Designing a minibinder against a clostridial DUF5615 protein

The target is a DUF5615 domain-containing protein from Clostridia, possibly just one domain of it: MNFVADESVDRDIVIAIRSSGHMVTYVAEMEPGITDEVVLNLANKLQAVLITSDKDFGEIVFRQGRVAAGVVLVRLMALSQETKARLVAGELNKHLDELRGAFSVITRNRLRIRKMR

The starting design is a helical minibinder of 93 residues: GLEELKKEFDELLGFFTEEEQKPVEPYLKELKELIKIYAANPEEFEKSEELRTRLAQVIASMIFQADMIAEDTGKPSPEIDAIIQRIMERYLQ

Co-folded model of the target and the binder:
């Protein structure tokens, strides 16, 4: 599956998702100064699910329906980077078919998937 | 109608205290305005892409905030999830 991860997403999470056999375009590996608008356009061009840890960005994208393939908001606190990476990759792989066209939230307690149809 | 939508949001927000509801306040004000506009001329509202978009965006923001509030205050529940899902299915297709 194709993902776009913005700069708010930890590198270890991106590595774990890639290790699961997914394509991840990671904004932190691109040129500096990439705007939110460029990130959204890239996600739609690639038909990719957007991953972000930025709650405000996630809200704007959800409210405006800006990413057709879906959004995953990561809200993990008080966990090691290794634990966050395993949890996110595990939840994404377990629910892969449900992510497209959905707004999903990952917390330490659960994955929530909100389908729009 | 929008009366049913308001009832669903009143039920949803009733799970939270007044202080916990603060992030929803600006969207609730916009929703009340849109309900007033709808009541004045429902046919024109339904023909307006702008007004339908504003309504959908307000609904989405209110759902987003309620979902975050439930998680952040330790109150997620099947009742909250069911109300959110009903609103999304009926109004956000």
């Amino acid at each position: 599956m194709n993902f776009v991860a913005d700069e708010s997403v930890d590198r270890d999470i991106v590595i774990a998702i890639r290790s699961s056999g997914h394509m991840v375009t990671y904004v932190a590996e691109m040129e500096p100064g990439i705007t939110d608008e460029v990130v959204l356009n890239l996600a739609n061009k690639l038909q990719a699910v957007l991953i972000t840890s930025d709650k405000d960005f996630g809200e704007i994208v959800f409210r405006q329906g800006r990413v057709a393939a879906g959004v995953v908001l990561v809200r993990l606190m008080a966990l090691s980077q290794e634990t966050k990476a395993r949890l996110v990759a595990g939840e994404l792989n377990k629910h892969l078919d449900e992510l497209r066209g959905a707004f999903s939230v990952i917390t330490r307690n659960r994955l929530r998937i909100r389908k729009m149809r | 109608g929008l009366e049913e939508l308001k009832k669903e949001f009143d039920e949803l927000l009733g799970f939270f205290t007044e202080e916990e509801q603060k992030p929803v306040e600006p969207y609730l004000k916009e929703l009340k305005e849109l309900i007033k506009i709808y009541a004045a001329n429902p046919e024109e509202f339904e023909k307006s892409e702008e007004l339908r978009t504003r309504l959908a965006q307000v609904i989405a923001s209110m759902i987003f905030q309620a979902d975050m509030i439930a998680e952040d205050t330790g109150k997620p529940s099947p009742e909250i999830d069911a109300i959110i899902q009903r609103i999304m299915e009926r109004y956000l297709q």

The binder's helix 4 lies across a target helix and the neighboring strands. Binder F64 and M68 meet a largely hydrophobic patch that includes target F62, L73, F103 and V105, while acidic residues on helices 4 and 5 pair with target R75, R110, R112 and R114. The structures here are models, so every effect on binding is computed rather than measured. Each variant is compared with its parent, the best design so far, and mutations always refer to the binder.

1. On helix 4, A60 rests against target F62 and R63, while E71 hydrogen-bonds to target T107 and forms a salt bridge with R112. What does A60E/E71D do? Result: The modelled interface deteriorates. E60 touches only target F62, and D71 keeps the salt bridge but loses the hydrogen bond. Binder Q57 and M88 also lose contacts. Aspartate may be too short, or glutamate may fit poorly beside the target's aromatic ring.

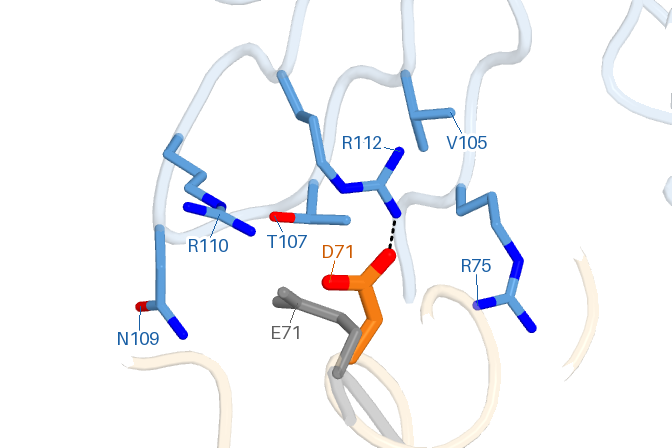
E71D near target T107 and R112, with the old side chain gray, the new one orange and target residues blue. These views use one predicted model apiece and draw its polar contacts as dashes; the text follows the consensus of the predictions, so the two can differ.

2. Y27, on helix 2, hydrogen-bonds to target E59, and the terminal Q93 grazes target M116 and R117. How does Y27F/Q93M fare? Result: The pair is predicted to be harmless, with no gain either. M93 settles against target M116 and R117, while both F27 and binder Q65 lack hydrogen bonds to E59. Those bonds may matter little, or the new packing may offset them.

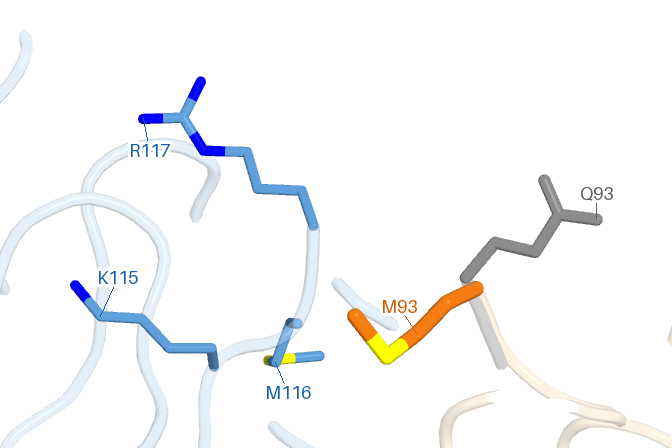
Q93M beside target K115, M116 and R117.

3. D72, on helix 4, pairs with target R75, and D81, on helix 5, with target R110 and R114. What happens with D72Y/D81Y? Result: Predicted binding is much weaker, and the binder cannot be placed reliably. Tyrosine can stack against arginine but cannot balance its charge, so the missing carboxylates are a likely cause.

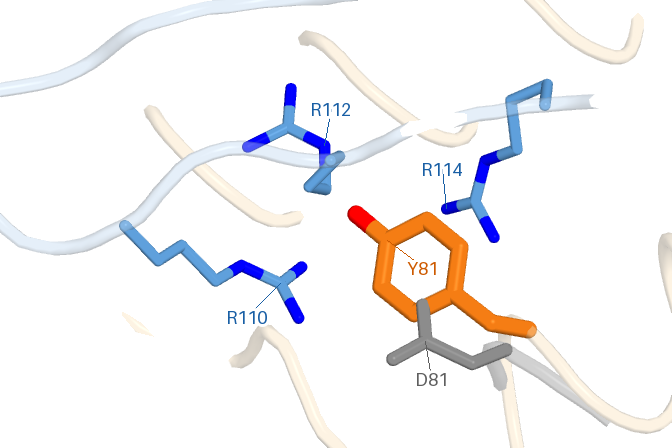
D81Y overlaid on the parent's pose, near target R110, R112 and R114.

4. On helix 4, S61 hydrogen-bonds to target R63, and F64 nestles among target K55, G58, E59, F62, L73 and F103. Where does S61Y/F64H lead? Result: The modelled interface deteriorates sharply, leaving no trustworthy arrangement. Histidine is smaller and more polar than phenylalanine and probably fills this pocket poorly, though the bulky Y61 may contribute.

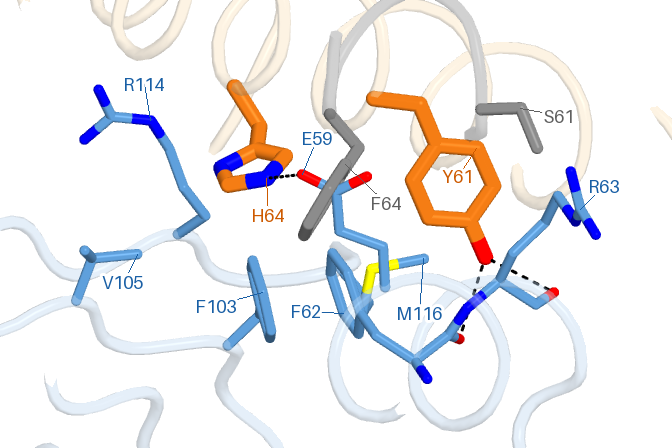
F64H and S61Y near target E59, F62, R63 and F103.

5. Q65, on helix 4, hydrogen-bonds to target E59, and E71 engages target T107 and R112. What is the effect of Q65F/E71N? Result: It is expected to reduce affinity. F65 leans on target E59 without a hydrogen bond, and N71 bonds to R112 but gives up the salt bridge and T107. Trading these polar interactions for less complementary ones may explain the decline.

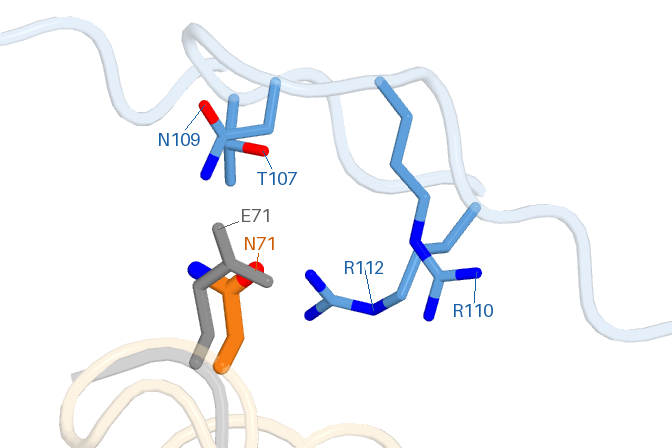
E71N near target T107, R110 and R112.

6. F64 fills the pocket by target F62, and its neighbor Q65 bonds to target E59. What follows from F64K/Q65N? Result: The pair is predicted to weaken binding greatly, and the complex takes no dependable shape. Lysine would put a charge into hydrophobic surroundings near target K55, while asparagine may fall short of E59.

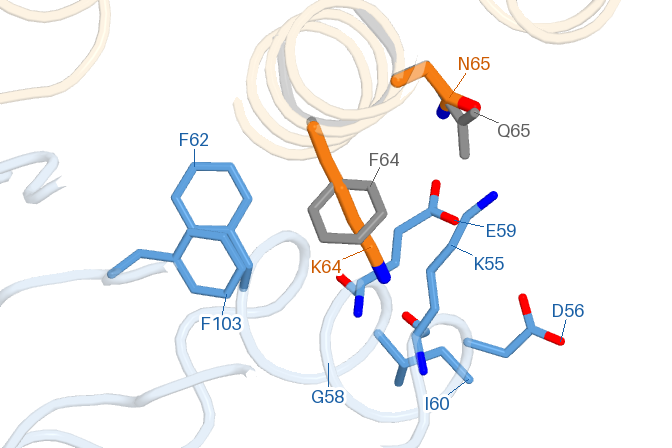
F64K and Q65N overlaid on the parent's pose, near target K55, E59, F62 and F103.

7. On helix 4, D67 forms salt bridges with target R112 and R114, and M68 lies against target K55, L73, R75 and V105. How does D67L/M68K compare? Result: It is predicted to be very harmful, with the binder's position left uncertain. Removing an acid and adding a base plausibly both work against such a positive surface.

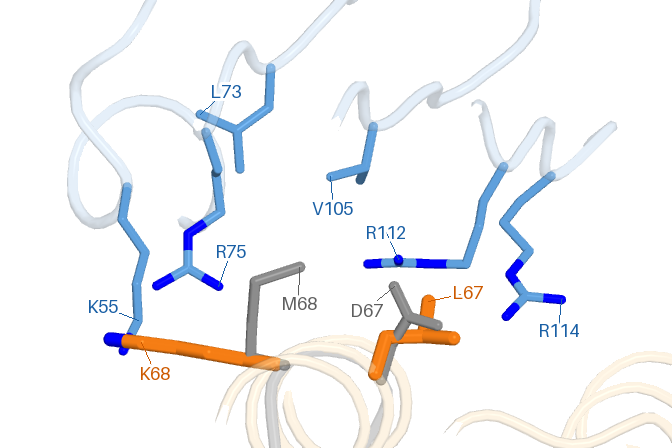
M68K and D67L overlaid on the parent's pose, near target L73, R75, V105 and R112.

8. A60 sits against target F62 and R63, and D81 pairs with target R110 and R114. What comes of A60I/D81G? Result: Predicted binding is far weaker, and no convincing complex emerges. The branched isoleucine may crowd the target helix, while glycine removes the salt bridges and could loosen the binder's helix 5.

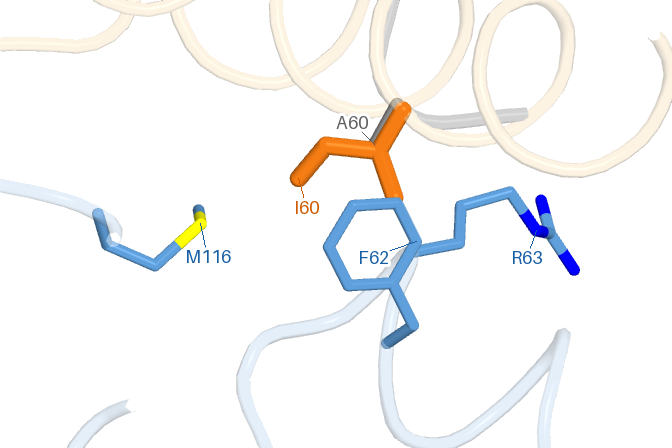
A60I overlaid on the parent's pose, near target F62, R63 and M116.

9. With A60 against target F62 and R63, and E71 against target T107 and R112, what does A60G/E71I bring? Result: Predicted binding is about unchanged. G60 only brushes its former partners, and I71 shifts to target V105. Binder D81 loses target R110, and M88 loses target F62. Hydrophobic contact with V105 may compensate, which suggests that a charge at position 71 is not indispensable.

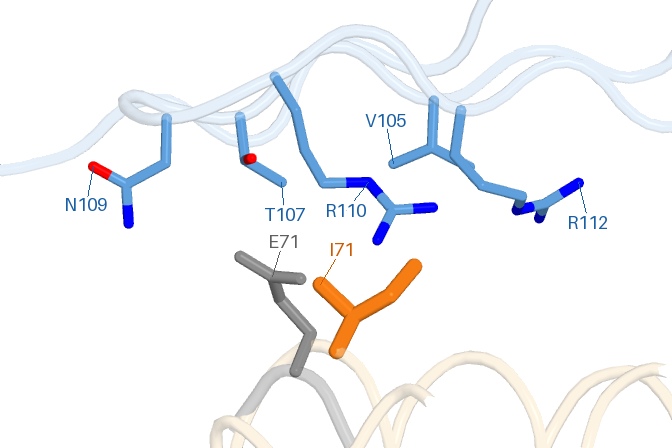
E71I near target V105, T107 and R112.

10. I84, on helix 5, lies against target R114, and L92, in the tail, skims target M116. What does I84K/L92K do? Result: The modelled interface deteriorates severely. K84 ends up close to target R112, and K92 finds no lasting partner. Binder A60, Q65 and E71 lose contacts too. Repulsion between K84 and the arginine is a likely contributor.

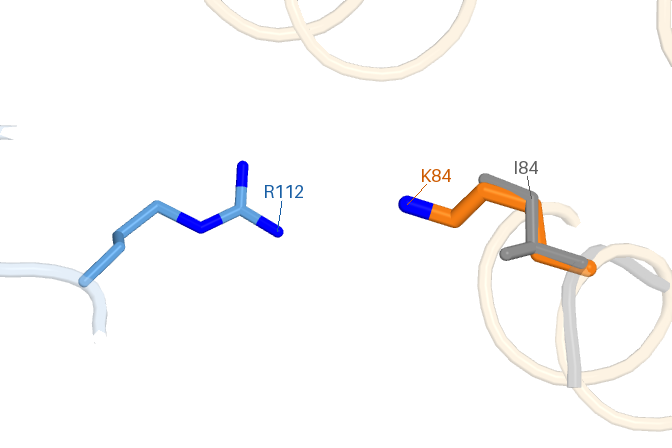
I84K near target R112, with the parent binder overlaid on the new pose.

11. F64 occupies the pocket lined by target F62, L73 and F103, while P76, in the loop after helix 4, lightly touches target R110. How does F64L/P76Y turn out? Result: It is expected to reduce affinity greatly, and the binding arrangement becomes unreliable. Leucine is hydrophobic but lacks the ring's breadth, and replacing proline could also disturb the loop.

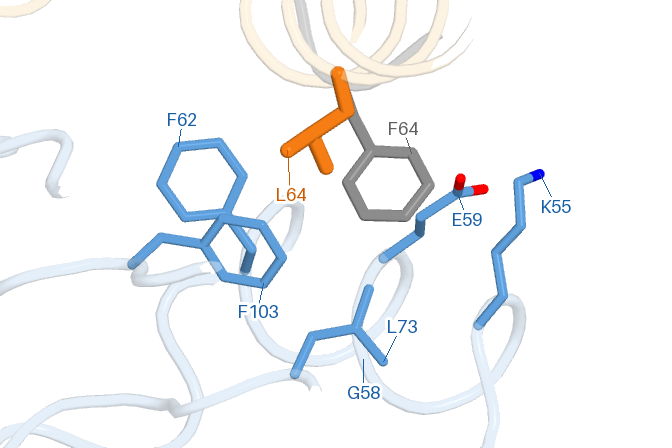
F64L near target G58, F62, L73 and F103.

12. On helix 4, Q57 rests on target R63, and Q65 bonds to target E59. What happens with Q57R/Q65H? Result: The modelled interface holds roughly steady. R57 reaches target R63 and Q64, while H65 keeps the hydrogen bond and also lies against E59. Histidine apparently does glutamine's job, and the added charge at position 57 seems tolerable in this pairing.

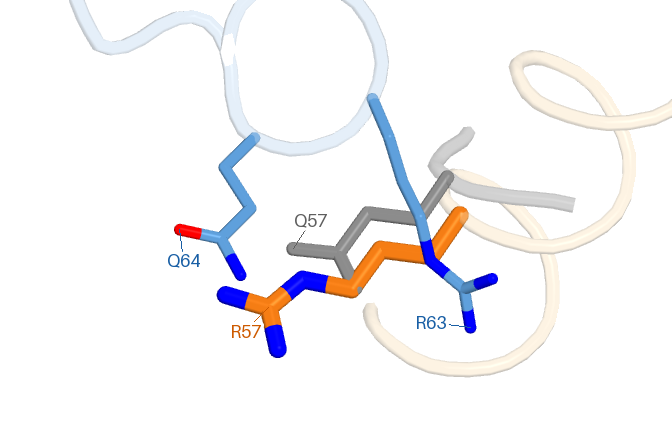
Q57R beside target R63 and Q64.

13. Q57 contacts target R63, and E71 holds target T107 and R112. What about Q57R/E71Q? Result: Predicted binding is weaker. R57 stays on target R63, but Q71 makes only glancing contacts, and binder D81 picks up target R112. Since Q57R was tolerated in variant 12, suspicion falls on glutamine, which offers neither glutamate's charge nor isoleucine's hydrophobic packing.

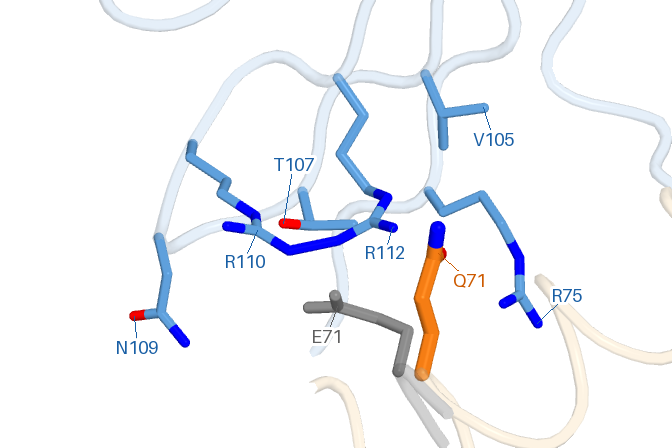
E71Q near target R75, V105, T107 and R112.

14. A60 adjoins target F62 and R63, and E71 pairs with target R112. How does A60E/E71R fare? Result: The pair is predicted to weaken binding drastically, with no credible placement of the binder. Variant 1 also carried A60E and suffered less, so the extra damage points to R71, probably repelled by the target's arginines.

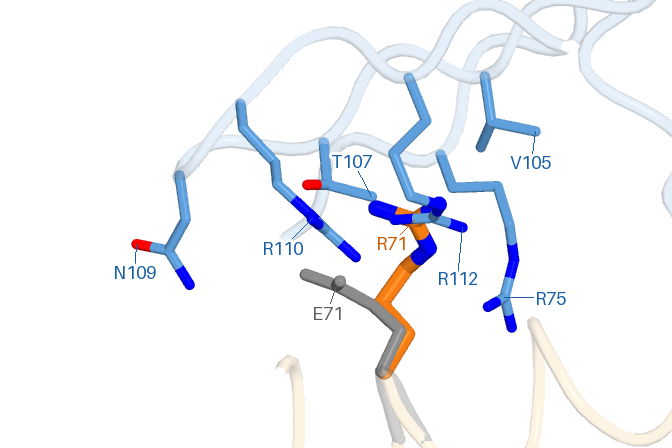
E71R overlaid on the parent's pose, near target R75, R110 and R112.

15. Q57 touches target R63, and D67 bridges target R112 and R114. What is the effect of Q57R/D67I? Result: It is predicted to be harmful. R57 nearly leaves target R63, and I67 meets target F62, F103 and R114. Binder E71 gains target V105 and R114 but loses its bond to T107, and binder A60 and D81 lose contacts. The added packing apparently fails to replace the aspartate's salt bridges.

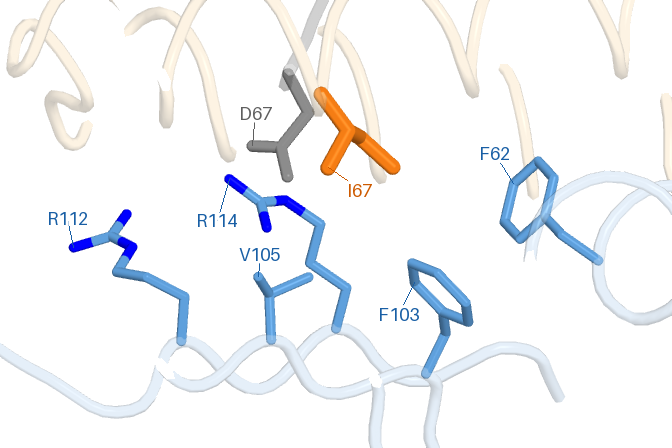
D67I near target F62, F103, R112 and R114.

16. A56 and V58 lie on helix 4, and neither makes consistent contact with the target. What does A56R/V58T do? Result: The modelled interface improves, and this variant becomes the parent. Neither new residue holds on to the target, and binder E71 even loses its hydrogen bond to target T107. The contacts do not explain the gain.

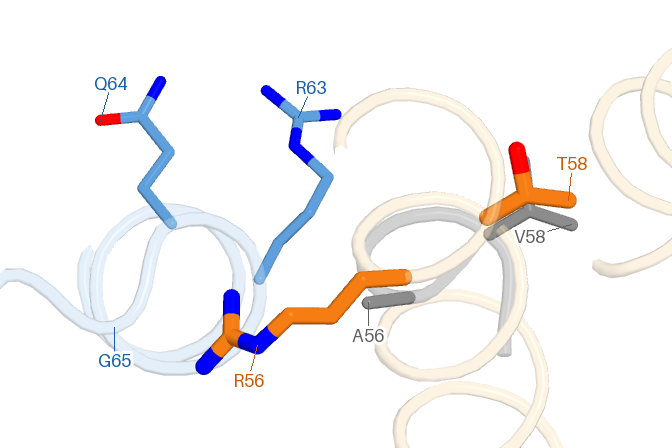
A56R and V58T, with target R63, Q64 and G65.

17. In this parent, S61 only grazes target E59 and R63, while Q65 bonds to target E59. Where does S61K/Q65L lead? Result: Predicted binding is weaker. K61 forms a salt bridge with target E59, but L65 has no stable partner, binder Y27 loses its bond to E59, and binder F64 loses target G58. The new bridge may come at the cost of a snug fit nearby.

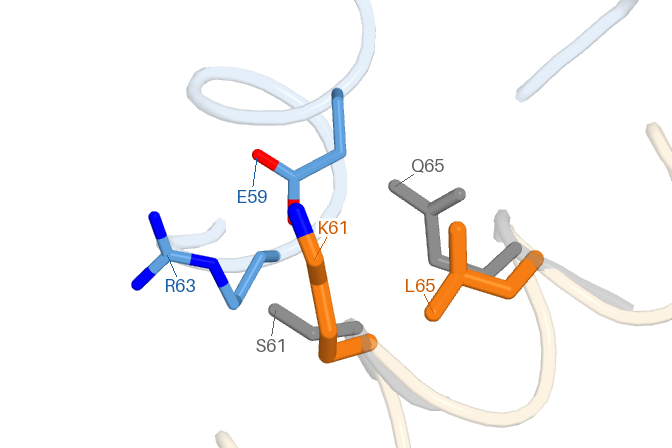
S61K and Q65L near target E59 and R63.

18. Q57 lies against target R63, and Q85, on helix 5, just reaches target K115. What comes of Q57E/Q85E? Result: The pair is predicted to strengthen binding and is carried forward in the new parent. E57 stays against target R63, E85 forms a salt bridge with target R114, and binder E71 regains its bond to target T107, although M88 loses target M116. Extra negative charge probably suits this basic surface, but neither mutation is tested alone.

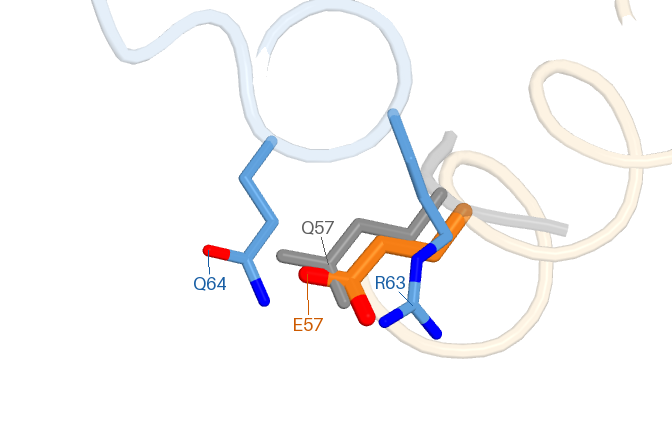
Q57E beside target R63 and Q64.

19. F64 sits in its pocket, and E71 now pairs with target R110 and R112 as well as bonding to T107. How does F64L/E71L compare? Result: The modelled interface deteriorates markedly. L64 keeps target E59, F62 and F103 and gains M116, but loses K55, G58 and L73. L71 touches target V105, R110 and R112 without salt bridges, and binder A60, I63 and M68 lose contacts. Because isoleucine was tolerated at position 71, an underfilled pocket is the likelier cause.

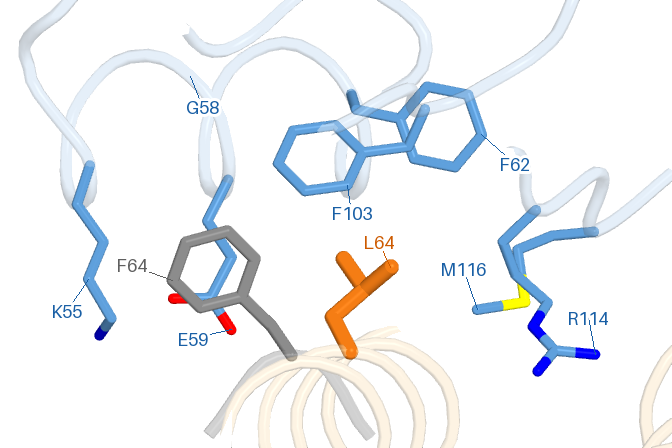
F64L near target K55, G58, F62, F103 and M116.

The best design overall is variant 18, which carries A56R/Q57E/V58T/Q85E. Its modelled interface is confident, and its predicted binding is stronger than that of the starting design: GLEELKKEFDELLGFFTEEEQKPVEPYLKELKELIKIYAANPEEFEKSEELRTRLRETIASMIFQADMIAEDTGKPSPEIDAIIERIMERYLQ

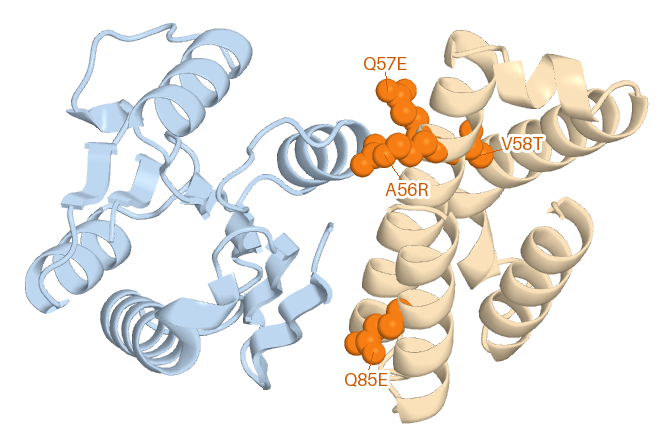
The final complex, with the target pale blue, the binder pale orange and the side chains that differ from the start as orange spheres.

The predictions favor a hydrophobic center bordered by acids. On the binder, that means phenylalanine at position 64 for the pocket by target F62, L73 and F103, methionine at 68 against target L73 and V105, and nonpolar I84 and M88 along target R114. Position 60 appears to need a small side chain. Around these, binder D67, E71, D72, D81 and E85 complement target R75, R110, R112 and R114. Position 71 also accepts isoleucine alongside G60, and position 65 seems to suit a hydrogen-bonding side chain facing target E59.

The predictions disfavor replacing F64, removing the acids at 67 or 81, enlarging A60, and placing positive charge at 68, 71 or 84. Since every variant pairs mutations, these preferences for individual positions remain inferences.